Student: The target's only tyrosine lies in a loop beside a stretch of largely hydrophobic strands. The protein is a cupin type-2 domain-containing protein from Micromonosporaceae, and its sequence, possibly a single domain, is: MRIMTYPVEQGRDITDFGSSGVKFCPLTRIGRGGVAVMHVAAGGEIGRHPATVDQLFVVVAGRGSVCGHDGVWEPIATGKAAFWAAGEEHTTRADEPLVAVVIEVSQETVANHPAS

The starting design is a 73-residue minibinder: EEEEEESEREAVAQALAIIANFLMKYTDDLDEEDFIEIFREAAEVLKEVLGISDEQVNILEALFKFEFLAKRN

Computed backbone of the complex, before any changes:
């Protein structure tokens, strides 16, 4: 039995990559997969960085904008998701308090792209 | 019957479908147990954030488990 908690007040503040207003709730890793929760305060930003592995960013509350490699911002909201391939630089901005479920999958071996 | 409840149900079902379809791209990298556990983990977050019922999640889990197994074969 696992008891897991995802409240924003339990999350770890993230300031990497120039991020602001971001809380990260610990990731559960299951084989080559991983699950985490991200909270981004209104007006907050997950700063630009490369995806370590293939990543799905599923918005489950709030709204904002995302961009990937091409730098083109697209709106995202509850019920939508962004996919970023391993190595793809990406950025997220929240217009309203945003909560996302992050799903990650490593290919072949864990952390096939171990670099940041 | 309110539009709010149906919209929330649709959002959850859509999020879980998106997650399941993403995971199905990795049938060579994930075995059945990994798929189910990742799906359940994501579903638990969605239940906590969106306040949906266990029954709805269980139905979707069963459906996507079946689709995952079919795609592997």
């Amino acid at each position: 039995m696992r008891i897991m908690t995802y409240p924003v007040e339990q999350g770890r503040d993230i300031t990497d990559f120039g991020s602001s207003g971001v809380k990260f709730c610990p990731l559960t890793r299951i084989g080559r997969g991983g699950v985490a929760v991200m909270h981004v305060a209104a007006g907050g930003e997950i700063g630009r960085h490369p995806a370590t592995v293939d990543q799905l960013f599923v918005v489950v509350a709030g709204r904002g904008s995302v961009c990937g490699h091409d730098g083109v911002w697209e709106p995202i909201a509850t019920g939508k998701a962004a996919f970023w391939a391993a190595g793809e630089e990406h950025t997220t901005r929240a217009d309203e308090p945003l909560v996302a479920v992050v799903i990650e999958v490593s290919q072949e071996t864990v952390a096939n792209h171990p670099a940041s | 019957e309110e539009e709010e409840e149906e919209s929330e149900r649709e959002a959850v079902a859509q999020a879980l479908a998106i997650i399941a379809n993403f995971l199905m791209k990795y049938t060579d990298d994930l075995d059945e147990e990994d798929f189910i556990e990742i799906f359940r983990e994501a579903a638990e977050v969605l239940k906590e954030v969106l306040g949906i019922s266990d029954e709805q999640v269980n139905i979707l889990e069963a459906l996507f488990k079946f689709e995952f197994l079919a795609k592997r074969n």

How do they meet?

Tutor: The binder's first helix lies over target L56, F83, I103 and V105, while its second runs from target I30 toward that tyrosine, Y6. All structures and binding effects here are computed, and none is measured. Each round edits the reference, meaning the best design so far.

Student: The first round makes binder edits A42F, V45N and L46F. A42 grazes target V35, V101 and I103, V45 rests on target Y6, V37 and V101, and L46 on target V60. What is the verdict?

Tutor: Unfavourable; predicted binding falls sharply, so the start remains the reference. No reliable pose emerges. Crowding by the rings or a polar amide on hydrophobic ground could each be responsible.

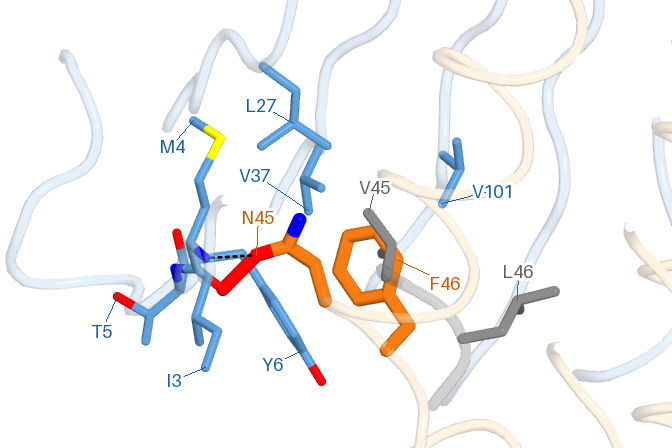
V45N and L46F near target Y6, V37 and V101, with old side chains gray, new ones orange and target residues blue. Throughout, dashed lines are the polar contacts of just the one model drawn; a bond that most other predictions lack is treated as absent in the text.

Student: Do A11E, E48D and V49Q improve affinity? A11 brushes target T78 and G79, E48 leans on target Y6, and V49 on target V60.

Tutor: Yes, predicted affinity improves, and all three enter the reference. E11 makes no lasting contact, but D48 and Q49 both hydrogen-bond to target Y6, with Q49 still against V60. Satisfying the tyrosine plausibly helps, though no edit is isolated.

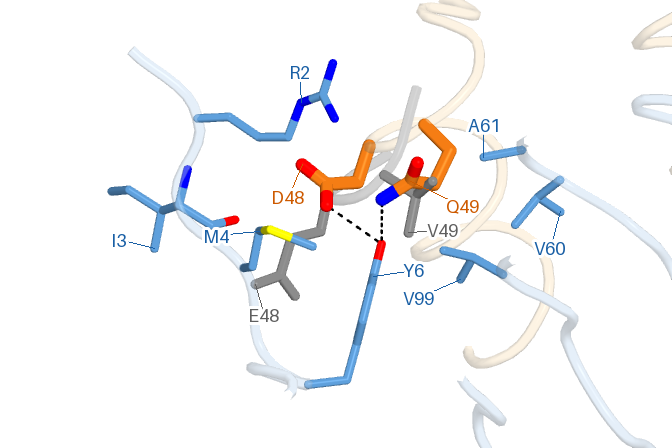
V49Q and E48D near target Y6 and V60.

Student: Next come I19A, Y26K and D29S. I19 touches target V58 and I103; Y26 hydrogen-bonds to target D54 and touches V105 and Q107; D29 meets target R32 and Q107, near the like-charged E108. Is binding preserved, improved or reduced?

Tutor: Greatly reduced in the prediction, so the edits are dropped. There is no trustworthy pose. Alanine may leave a hydrophobic gap, but this round cannot assign blame.

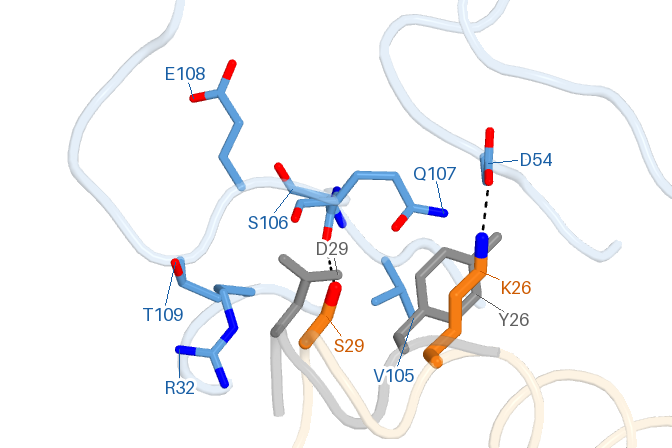
Y26K and D29S near target R32, D54 and Q107.

Student: Tighter or looser after D29N and L46K? D29 has those same neighbours, and L46 lies on target V60.

Tutor: Far looser, as modelled, and the reference stands. The pose is again uncertain. Lysine on a hydrophobic patch seems a likelier problem than the modest change to asparagine.

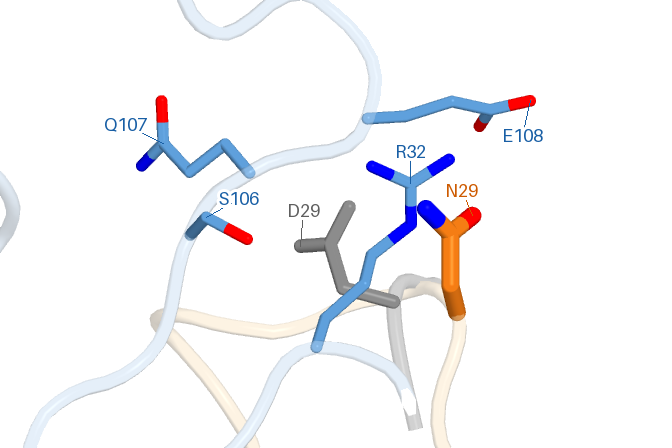
D29N, laid onto the earlier design's pose, near target R32, Q107 and E108.

Student: E41 sits against target L27, T28 and V35. How would you judge E41A?

Tutor: Favourable; predicted binding rises, and A41 joins the reference. It nestles against target M4 and V35, while binder E37 gains a hydrogen bond to target T28 and binder L50 reaches target V60. Removing a long, charged side chain from mostly nonpolar surroundings probably lets the second helix settle.

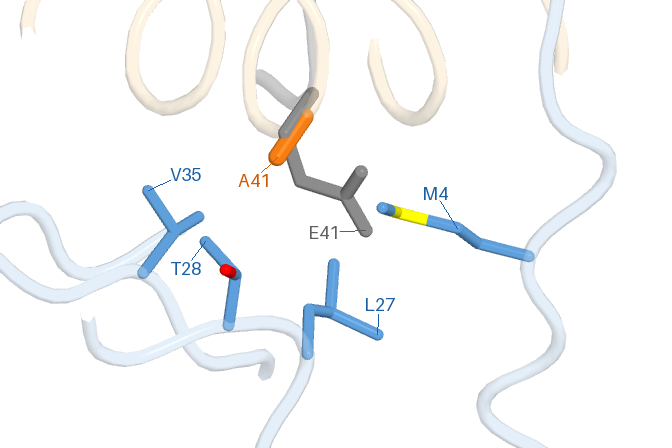
E41A near target M4, L27, T28 and V35.

Student: A15 only skims target V58 and G79. Does A15N raise affinity?

Tutor: No, computed affinity drops, so alanine stays. N15 presses on target V58, but binder D34 loses target I30 and binder L50 loses target V60. The larger polar group may nudge the binder out of place.

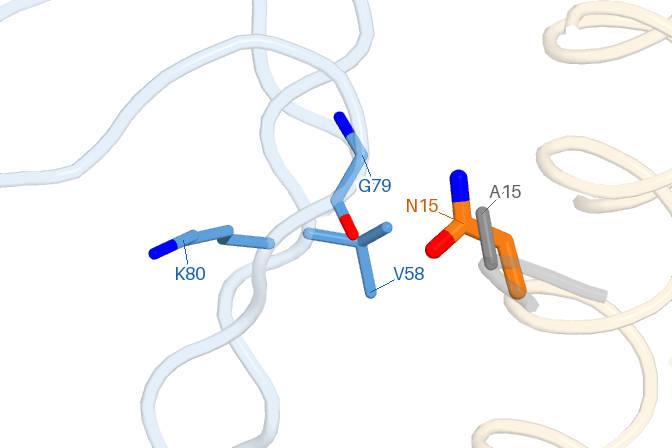
A15N near target V58, G79 and K80.

Student: Now Y26K and D29S, with I19 intact. Y26 still engages target D54, V105 and Q107; D29 touches target Q107 and has a backbone hydrogen bond with R32. Is binding kept, improved or reduced?

Tutor: Roughly preserved in the prediction, so the reference is unchanged. K26 forms a salt bridge with target D54 and touches V105, S29 hydrogen-bonds to the backbone of target S106, and binder F22 loses target Q55. Lysine seems to cover tyrosine's polar and packing roles. That casts suspicion on I19A earlier, although the reference has since gained A41.

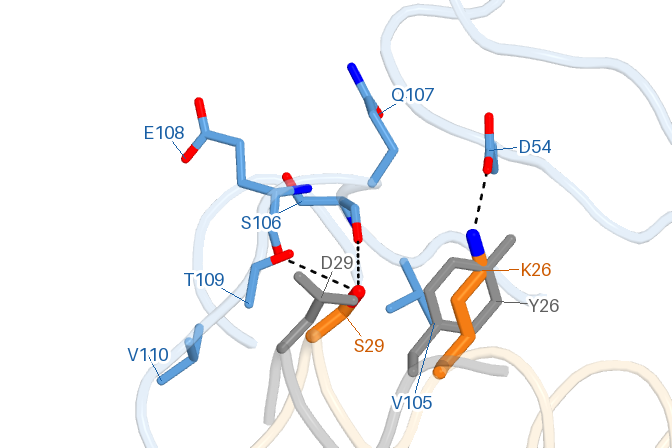
D29S and Y26K near target D54, V105 and S106.

Student: Tighter or looser with I19V, L30Q and V45F? I19 contacts target V58 and I103, L30 target R32 and V105, and V45 target Y6, V37 and V101.

Tutor: Much looser, by prediction, and none is kept. V19 retains only target I103, Q30 has no stable partner, and F45 spreads onto target L27 and V99. The first helix gives up contacts with target L56, Q55 and Q107, despite new binder contacts around R32. The ring may prop the binder up, or losing leucine may loosen its loop.

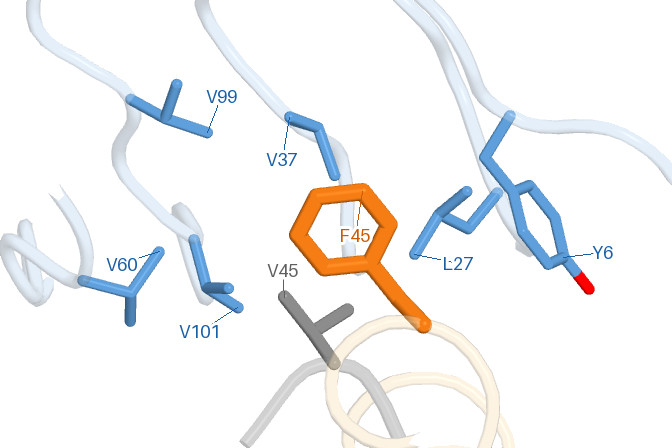
V45F near target Y6, L27, V37 and V99.

Student: What is your verdict on I19L alone, starting from those contacts with target V58 and I103?

Tutor: Favourable; modelled binding goes up, and L19 is carried forward. It touches just target I103, so the contacts don't explain the gain. Leucine generally suits helices better than isoleucine, which may contribute.

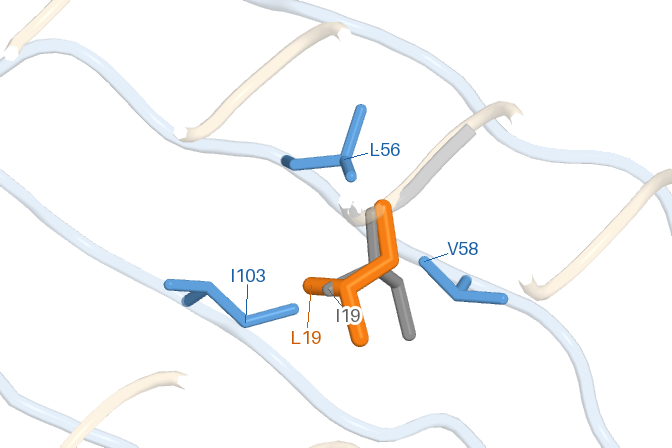
I19L near target L56, V58 and I103.

Student: L19 rests on target I103, while E37 salt-bridges to target R2 and touches I30. Do L19Y and E37A improve affinity?

Tutor: No, predicted affinity drops steeply, and both are discarded. No dependable pose is found. Tyrosine may be too bulky, and alanine cannot form the salt bridge; either could matter.

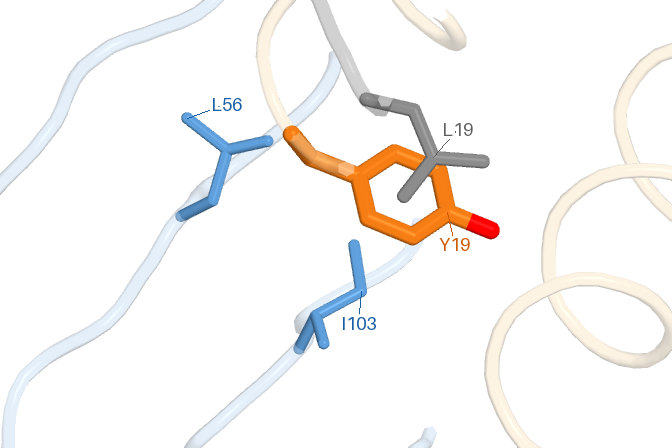
L19Y, laid onto the earlier design's pose, near target L56 and I103.

Student: A41 touches target M4, T28 and V35, and A42 target V35 and I103. Is binding preserved, improved or reduced following A41P and A42L?

Tutor: Heavily reduced, as computed, so both alanines stay. P41 meets target M4, L27 and T28, and L42 target V101 and I103, but both leave V35. Binder L19 loses target I103, and binder D29 and L30 lose their links to target R32. Proline may distort the helix, while leucine may wedge the surfaces apart.

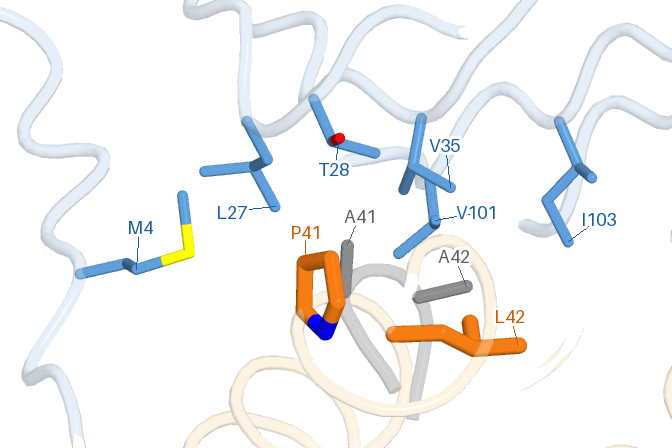
A41P and A42L near target M4, T28, V35 and I103.

Student: L50 lies on target V60. Tighter or looser after L50Q?

Tutor: Looser in the model, so leucine remains. Q50 hydrogen-bonds to the backbone of target V60 and touches T78. Contacts shuffle elsewhere, with binder A41 leaving target T28 and binder A42 leaving target I103. The hydrogen bond apparently fails to repay the lost hydrophobic packing.

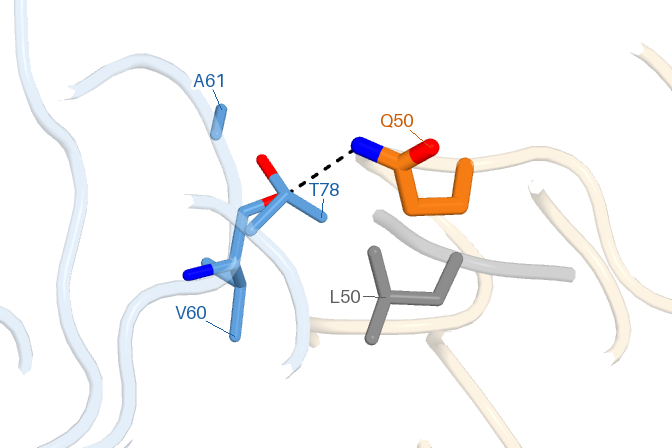
L50Q near target V60, A61 and T78.

Student: F22 sits among target Q55, L56, F83, I103 and V105. How does F22R fare?

Tutor: Unfavourably; predicted binding falls a long way, and the edit is dropped. No convincing pose remains, probably because burying a charge in this hydrophobic patch is costly.

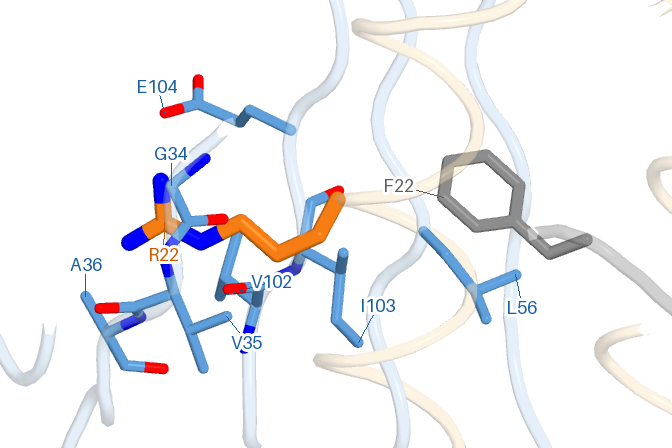
F22R, laid onto the earlier design's pose, near target V35, L56 and I103.

Student: Does F22W, replacing the same ring in the same patch, improve affinity?

Tutor: No, expected affinity drops, though less than with arginine, and F22 stays. W22 keeps the old partners and adds target D54. The contacts don't account for the loss; perhaps the larger ring fits less comfortably.

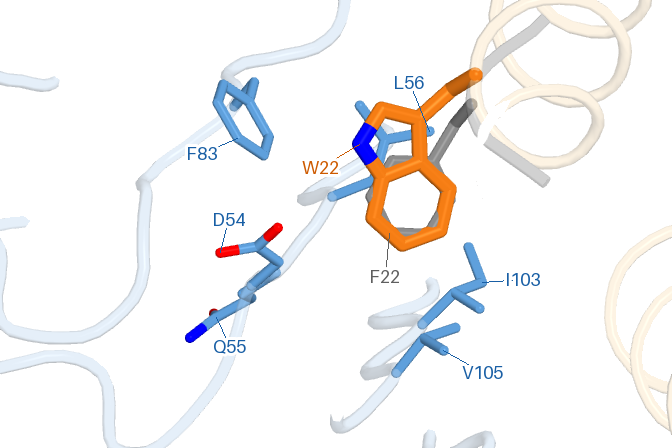
F22W near target D54, L56, F83 and I103.

Student: D29 touches target Q107, has a backbone hydrogen bond with R32, and hydrogen-bonds to the backbone of E108. Does D29K preserve, improve or reduce binding?

Tutor: Predicted binding is reduced, so the reference holds. K29 keeps only target Q107, and binder A41 loses target T28. Since serine was tolerated alongside K26, negative charge seems optional; lysine's length or its positive charge near target R32 may be the trouble.

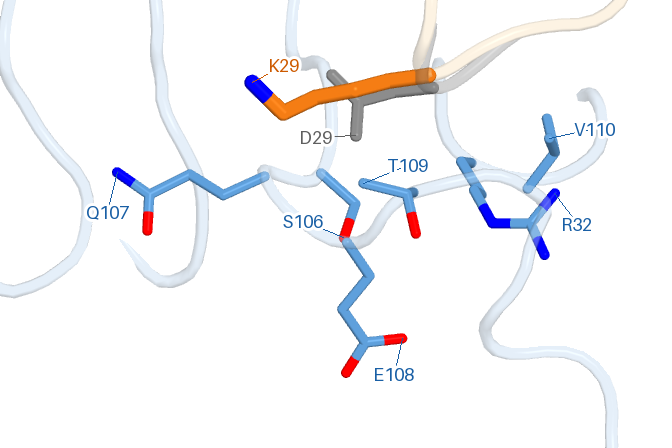
D29K near target R32, Q107 and E108.

Student: Tighter or looser after V12G and I18M? V12 has no persistent target contact, and I18 touches target L56 and A81.

Tutor: Tighter, by prediction, and both enter the reference. G12 also lacks a partner, while M18 lies on target K80 and A81. Binder E11 now meets target T78 and G79, and binder A15 leaves G79. Flexible methionine may follow this strand better, or glycine may let the helix shift; their effects aren't separated.

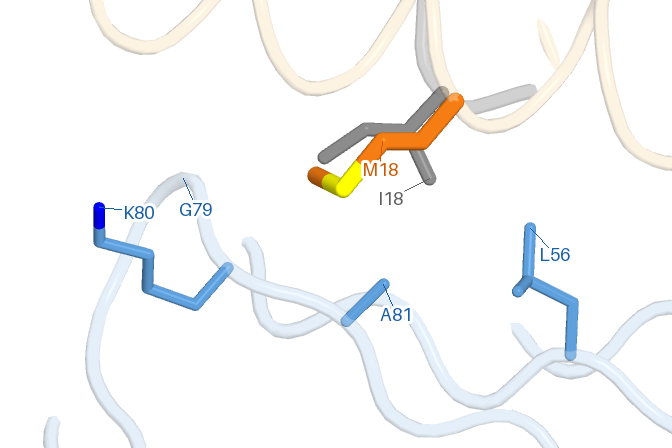
I18M near target L56, K80 and A81.

Student: L30 contacts target R32 and V105, while L46 now just grazes target V58, V60 and V101. What verdict do L30F and L46E get?

Tutor: Unfavourable; computed binding goes down greatly, and neither is kept. F30 retains only target V105, and E46 brushes target V58 and V60. Binder E11, D29 and A41 lose target G79, Q107 and T28, respectively. A charge facing valines is a plausible cause, but so is the bulkier ring.

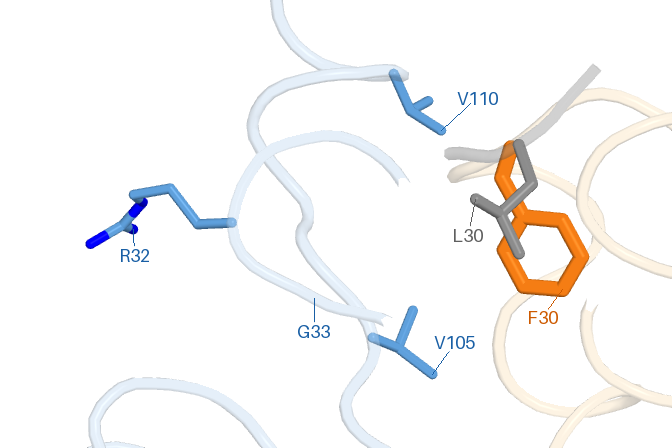
L30F near target R32, G33 and V105.

Student: Do D29S and E44Q improve affinity? D29 touches target Q107 and hydrogen-bonds to the backbone of E108, while E44 has no regular partner.

Tutor: No, predicted affinity is about steady, so the reference stays. S29 only skims target R32 and the stretch from S106 to T109, and Q44 reaches target M4. Binder D48 gains packing against target Y6 as binder Q49 loses it. These peripheral changes may cancel or simply matter little.

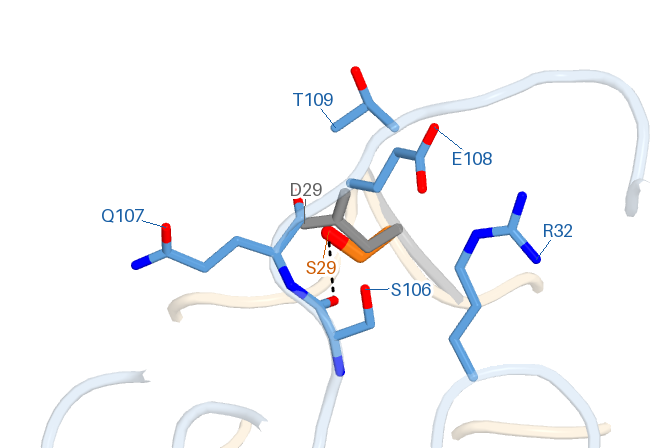
D29S near target R32, S106, Q107 and E108.

Student: Which design comes out best overall?

Tutor: The one carrying A11E, V12G, I18M, I19L, E41A, E48D and V49Q. It has a confidently modelled interface and is predicted to bind far better than the start. Its sequence is: EEEEEESEREEGAQALAMLANFLMKYTDDLDEEDFIEIFRAAAEVLKDQLGISDEQVNILEALFKFEFLAKRN

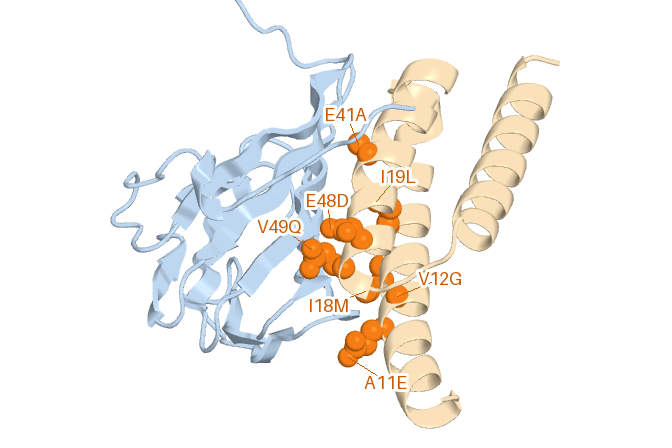
The whole final complex, with the target pale blue, the binder pale orange and side chains that differ from the start as orange spheres.

Student: So what does this target want from a binder?

Tutor: The predictions favor a close-fitting hydrophobic centre. On the binder, that means phenylalanine at 22 over target L56, F83, I103 and V105, leucine at 19 against target I103, and leucine at 50 on target V60. Alanine is favored at 15 and 41. The best design also uses M18, L30, A42, V45 and L46, though these were only varied alongside other edits.

Around the rim, the predictions favor polar partners: binder D48 and Q49 for target Y6, binder E37 for target R2, and tyrosine or lysine at binder 26 for target D54, with aspartate or serine at 29.

They argue against arginine or tryptophan at binder 22, lysine at 29, glutamate at 41, and amides at 15 or 50. Less certainly, they discourage proline at 41, bulk at 42 or 45, and charge at 46. Above all, they favor side chains that fit without disturbing the rest of the interface, since an added contact often comes with weaker predicted binding.